# Swaps in a nanobody against a Nocardioides winged helix-turn-helix protein

Target, a winged helix-turn-helix domain-containing protein from Nocardioides: MLAVQDVRLDPETGQVWRGDDEIRLARKELQLLRALMARPGDIVTRGELMSEVWQTSFYTSSKTIDVHLGWLRRKLGDDPRNPTLITTHRGRGLRFETHAAGRGA

Starting nanobody: QVQLVESGGGLVQAGGSLRLSCAASGRTSSINVSGWFRQAPGKERDIVAAIDFVLRKIYYADSVKGRFTISRDNAKNTVYLQMNSLKPEDTAVYYCNALQRRRGSPRYFESWGQGTQVTVSS

The site centers on the target's helical residues V67, W71, R74 and K75, with R27 and K28 on one flank and D21 and I23 on another. Numbering is sequential along each chain, without an antibody scheme. All structures and binding outcomes here are computed predictions, not assay measurements. Each mutant is built on the best design so far and compared with it.

## R107L

The binder's R107, in CDR3, forms a salt bridge with target D21 and lies against I23, K75, L76 and G77. In terms of predicted binding, R107L leaves the binder on par with the starting design. Leucine touches only target D21, I23 and L76, so the salt bridge seems dispensable here. The start remains the best design so far.

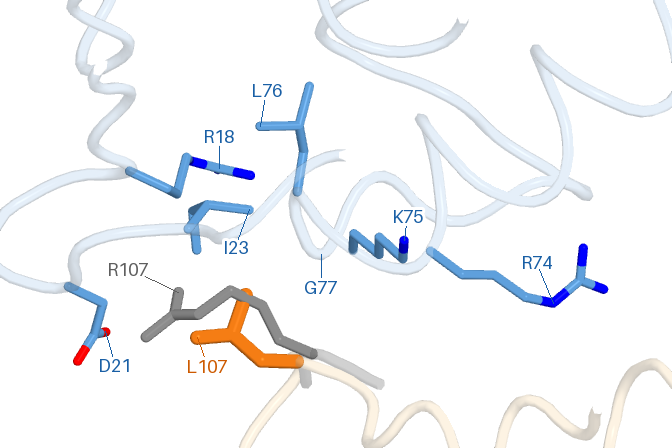
R107L near target D21, I23 and L76, with the old side chain gray, the new one orange and target residues blue. In every panel, a dashed line is a polar contact in that particular model; a bond that most other predictions lack is treated as absent in the text.

## R107Y and E110D

This mutant replaces the same arginine and shortens CDR3's E110, which hydrogen-bonds to target W71, pairs with K75 and sits near the like-charged E29. The prediction for R107Y with E110D: probably a far better binder. Both swaps carry forward.

Y107 spreads over target R18, D21, I23, L76 and G77. D110 keeps the K75 salt bridge and stays near E29, but leaves W71. The binder's framework D46 also gains contact with target K28 and hydrogen bonds to W54 and H68. The pair may seat the nanobody better, though neither swap can take the credit alone.

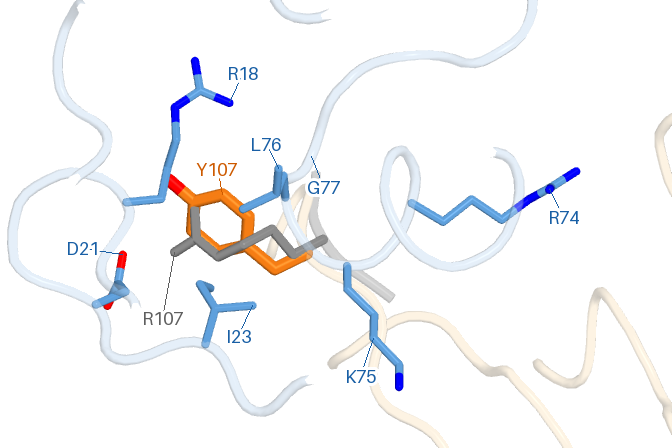
R107Y beside target R18, D21, I23, L76 and G77.

## V33A

The binder's V33, in CDR1, rests on target W71 and R74. Given V33A, the model expects improved binding, and the swap is kept. Alanine touches only W71. The binder's F37 and I47 also leave W71, and its L55 leaves target R81. These losses do not explain the gain.

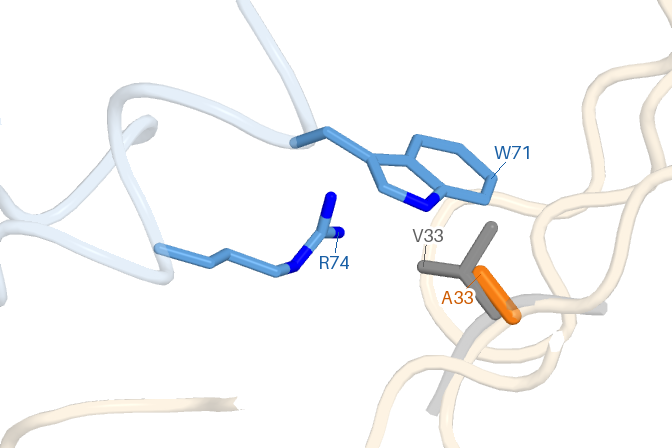
V33A beside target W71 and R74.

## Y59I

The binder's Y59, in CDR2, lies against target K63, T64 and V67. Logged Y59I: predicted affinity is maintained, and the best design so far stands. Isoleucine keeps K63 and V67. Among nearby shifts, binder I47 trades target H68 for T64, and binder A50 reaches V67. Another hydrophobic side chain apparently serves as well.

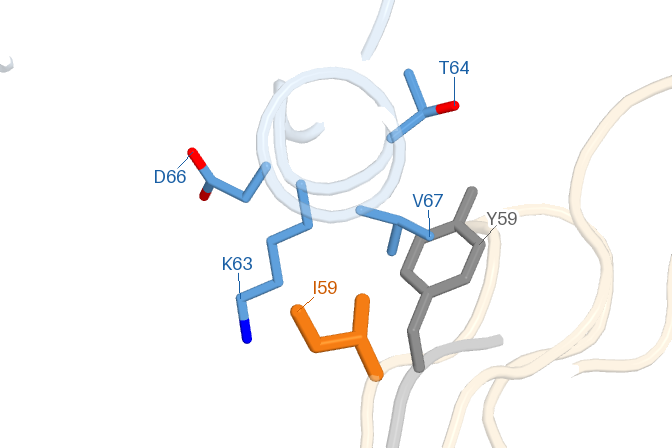
Y59I beside target K63, T64 and V67.

## D52E

The binder's D52, in CDR2, forms a salt bridge with target R74. D52E is predicted to bind about as well as the best design so far, and is not adopted. Glutamate makes the same bridge, suggesting that the flexible arginine accommodates either length of acid.

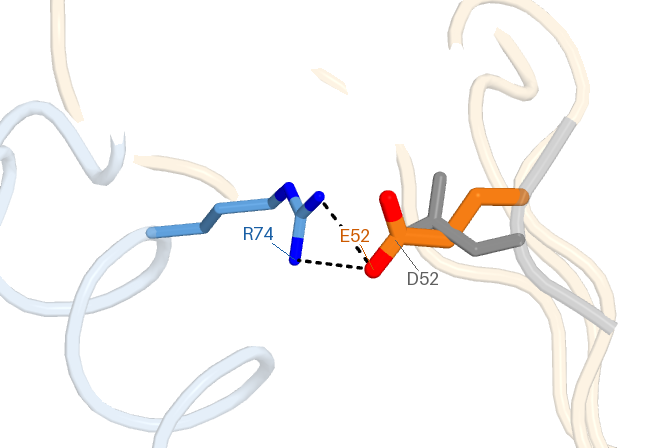
D52E beside target R74.

## A33F and S34R

In the binder's CDR1, A33 sits on target W71 and S34 only grazes it. The prediction for A33F with S34R: probably a worse binder, so neither swap is kept.

F33 covers target V67 and W71, while R34 finds no stable partner. Binder N32 gains a hydrogen bond to target R74, but binder D46 loses those to W54 and H68. The added bulk may displace the framework, and either swap could be responsible.

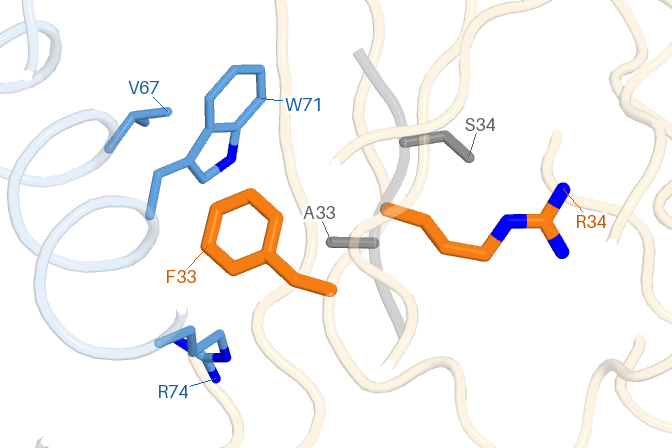
A33F and S34R beside target V67, W71 and R74.

## Y108Q

The binder's Y108, in CDR3, leans on target R74 and shares a backbone-to-backbone hydrogen bond with it. Given Y108Q, the model expects improved binding, and this mutant becomes the best design so far. Glutamine keeps both interactions. The ring is evidently unnecessary, but the contacts do not reveal why glutamine is favored.

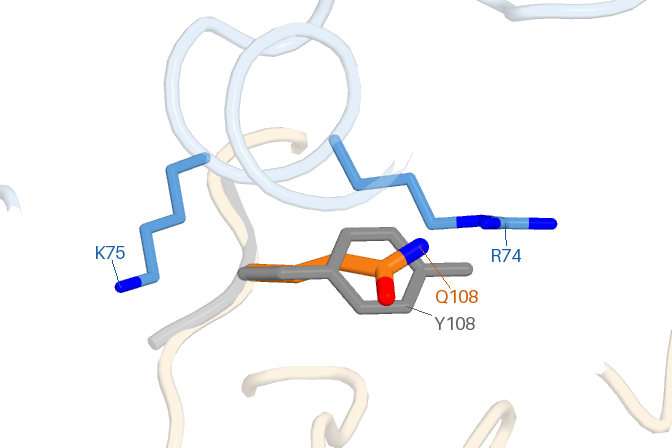
Y108Q beside target R74 and K75.

## Y107L

The binder's Y107 covers target R18, D21, I23, L76 and G77. Logged Y107L: predicted affinity is sharply worsened, so tyrosine stays. Leucine keeps all of these but G77, and binder R102 gains a hydrogen bond to the backbone of target E22. Leucine may fill the patch less well, though the contact changes are modest for such a drop. It was tolerated in the starting design, so its effect seems to depend on the surrounding residues.

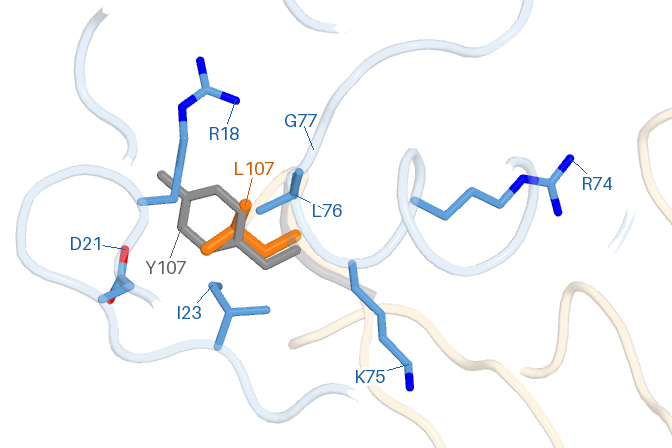
Y107L beside target R18, D21, I23, L76 and G77.

## S34A and D52G

The binder's S34 skims target W71, and its D52 pairs with R74. In terms of predicted binding, S34A with D52G is far inferior to the best design so far, and both are dropped. The model cannot place this mutant reliably on the target. Removing the acid that meets R74 is a plausible cause, but the two swaps are not separated.

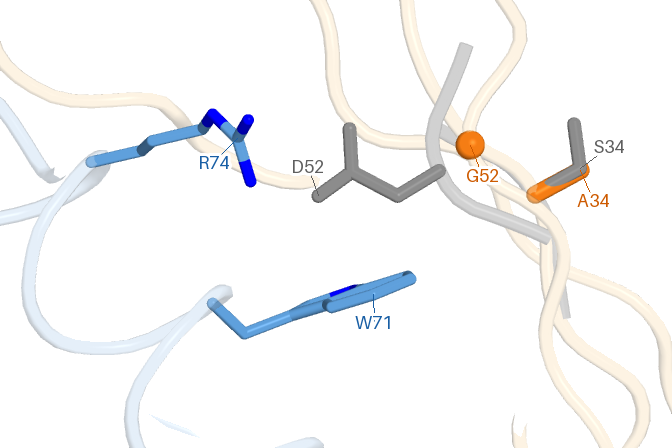
S34A and D52G laid onto the earlier design's pose, beside target W71 and R74.

## L99K

The binder's L99, in CDR3, nestles against target W71, R74 and K75. The prediction for L99K: probably a far worse binder, so leucine stays. No dependable binding arrangement emerges. Leucine likely suits the tryptophan ring and the hydrocarbon stems of R74 and K75, whereas lysine would bring a charge into that packing, near two like charges.

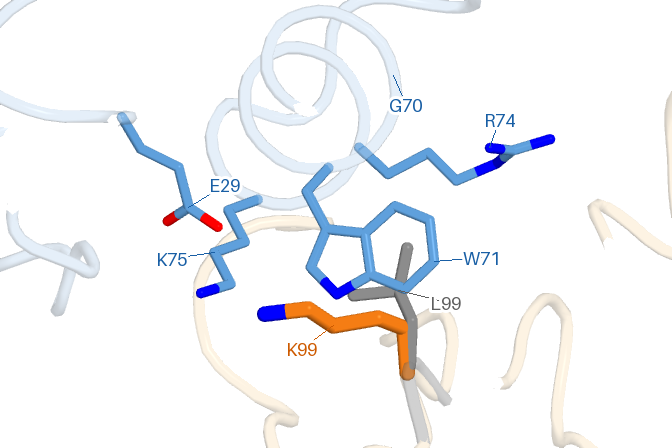
L99K laid onto the earlier design's pose, beside target W71, R74 and K75.

## Y59Q

In the best design so far, the binder's Y59 touches target V67. Given Y59Q, the model expects diminished binding, and the swap is set aside. Glutamine still reaches V67, but binder D62 loses a hydrogen bond to target T60. Since isoleucine was tolerated, a polar amide is probably a poorer cover for the valine than a ring or a hydrocarbon chain.

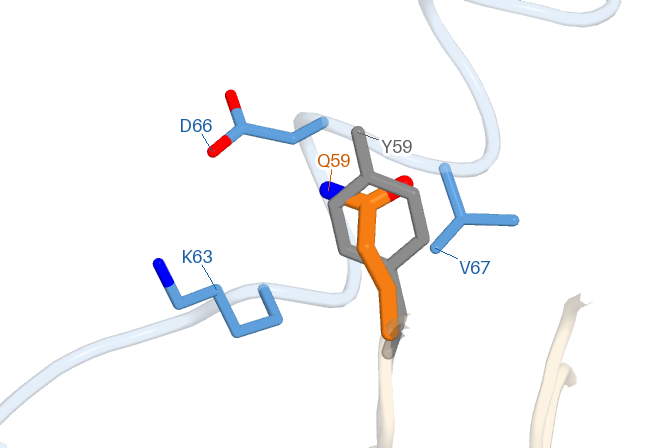
Y59Q beside target K63, D66 and V67.

## Y107R

This swap restores the original arginine where the binder's Y107 spans target R18, D21, I23, L76 and G77. Logged Y107R: predicted affinity is maintained, and tyrosine stays. Arginine gives up I23 and sits near the like-charged R18, but regains K75 and the D21 salt bridge, which may balance out. This hints that the earlier gain owed more to E110D than to R107Y, although other positions have changed since.

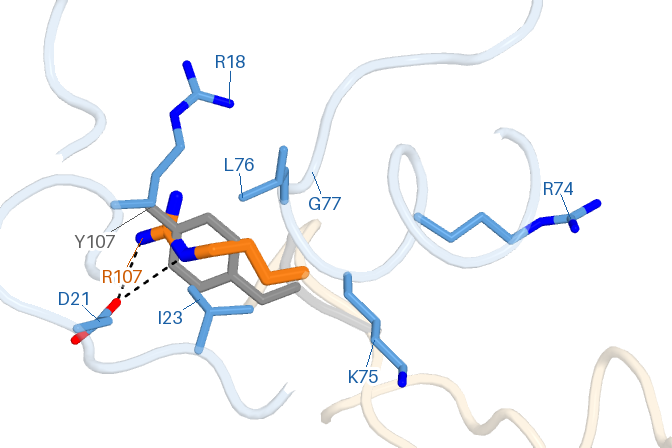
Y107R beside target R18, D21, K75, L76 and G77.

## A33M

The binder's A33 touches only target W71. A33M is predicted to bind on par with the best design so far, so alanine stays. Methionine extends to target G70 and R74, and binder F37 and N97 also settle against W71, without a net benefit. Size alone cannot explain alanine's advantage over valine. Perhaps an unbranched side chain fits more easily here.

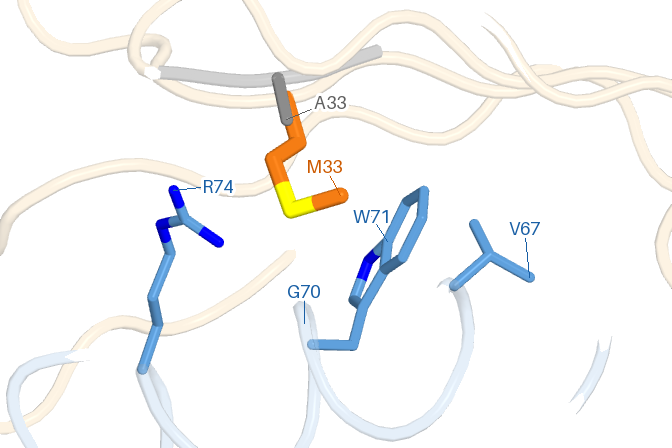
A33M beside target G70, W71 and R74.

## D52R

This swap reverses the charge of the binder's D52, the partner of target R74. The prediction for D52R: probably a far worse binder, so aspartate stays. The model finds no convincing complex. A salt bridge would give way to two neighboring positive charges. Together with the glutamate and glycine mutants, this points to a need for an acid.

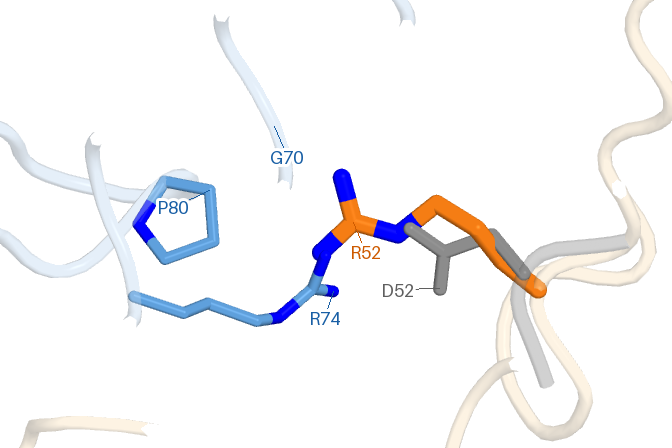
D52R laid onto the earlier design's pose, beside target G70, R74 and P80.

## L99W

This swap puts a large aromatic ring where the binder's L99 meets target W71, R74 and K75. Given L99W, the model expects greatly diminished binding, and the swap is discarded. The mutant's position on the target is uncertain. Tryptophan is probably too bulky, so hydrophobicity alone seems insufficient.

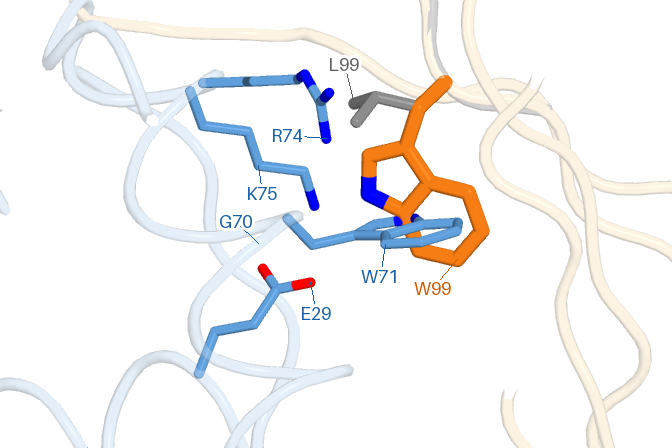
L99W laid onto the earlier design's pose, beside target W71, R74 and K75.

## Y107W

This swap enlarges the binder's Y107, which lies over target R18, D21, I23, L76 and G77. Logged Y107W: predicted affinity is sharply worsened, so tyrosine stays. Tryptophan keeps all those neighbors and adds a hydrogen bond to D21, so the contacts do not account for the result.

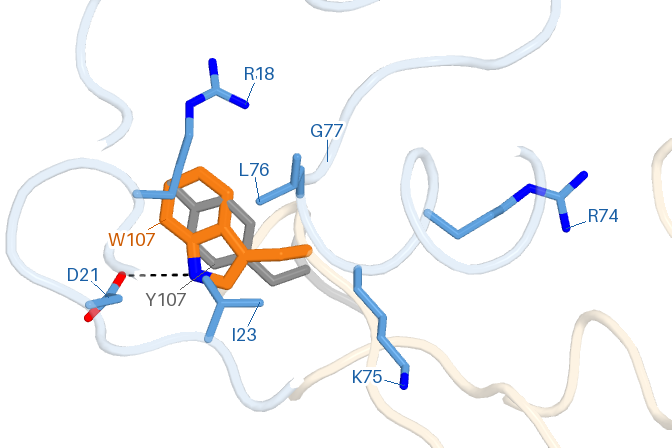
Y107W beside target R18, D21, I23, L76 and G77.

## L99E

This swap places an acid where the binder's L99 contacts target W71, R74 and K75. In terms of predicted binding, L99E is far inferior to the best design so far, and is not kept. No trustworthy docking results, despite the nearby positive charges. With both lysine and glutamate disfavored, the position likely calls for nonpolar packing.

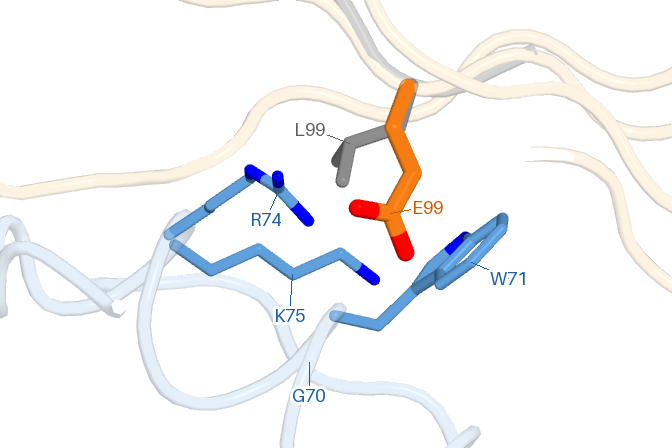
L99E laid onto the earlier design's pose, beside target W71, R74 and K75.

## The resulting design

The overall best is the mutant obtained with Y108Q, which also carries V33A, R107Y and E110D. It is predicted to bind far better than the start, and its interface is modelled with confidence.

Final nanobody: QVQLVESGGGLVQAGGSLRLSCAASGRTSSINASGWFRQAPGKERDIVAAIDFVLRKIYYADSVKGRFTISRDNAKNTVYLQMNSLKPEDTAVYYCNALQRRRGSPYQFDSWGQGTQVTVSS

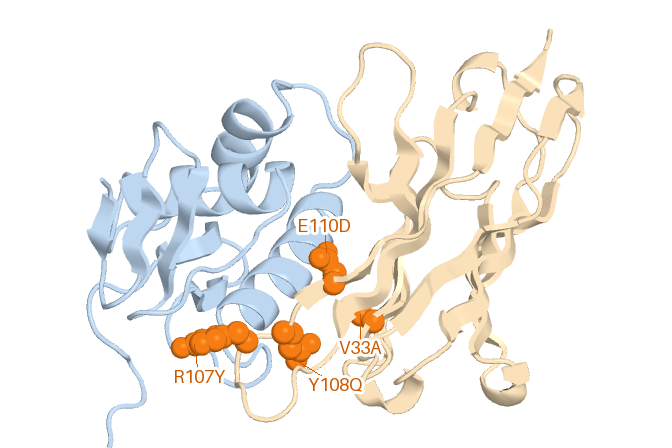
The whole final complex, with the target pale blue, the binder pale orange and side chains that differ from the start as orange spheres.

## What this target wants from a binder

The predictions favor a close fit around target W71, R74 and K75. Binder position 99 prefers leucine to a charge of either sign or a bulky ring. Position 52 needs an acid facing R74, either aspartate or glutamate, and should avoid arginine. Over W71, position 33 takes alanine or methionine in preference to valine, while phenylalanine paired with R34 is disfavored.

In the binder's CDR3, the predictions favor tyrosine or arginine at 107, near target D21 and L76, and disfavor leucine or tryptophan there in the final design. Glutamine is preferred to tyrosine at 108, whose backbone bonds to target R74. Aspartate at 110 pairs with target K75, though its benefit is never isolated. Binder position 59 suits tyrosine or isoleucine against target V67 better than glutamine.

The binder's framework also contributes to the modelled interface, although no swap tests it: E44 pairs with target R27 and K28, D46 bonds to W54 and H68, and D62 bonds to T60 and S61. Across the site, the predictions reward matching shape and charge more than simply adding contacts.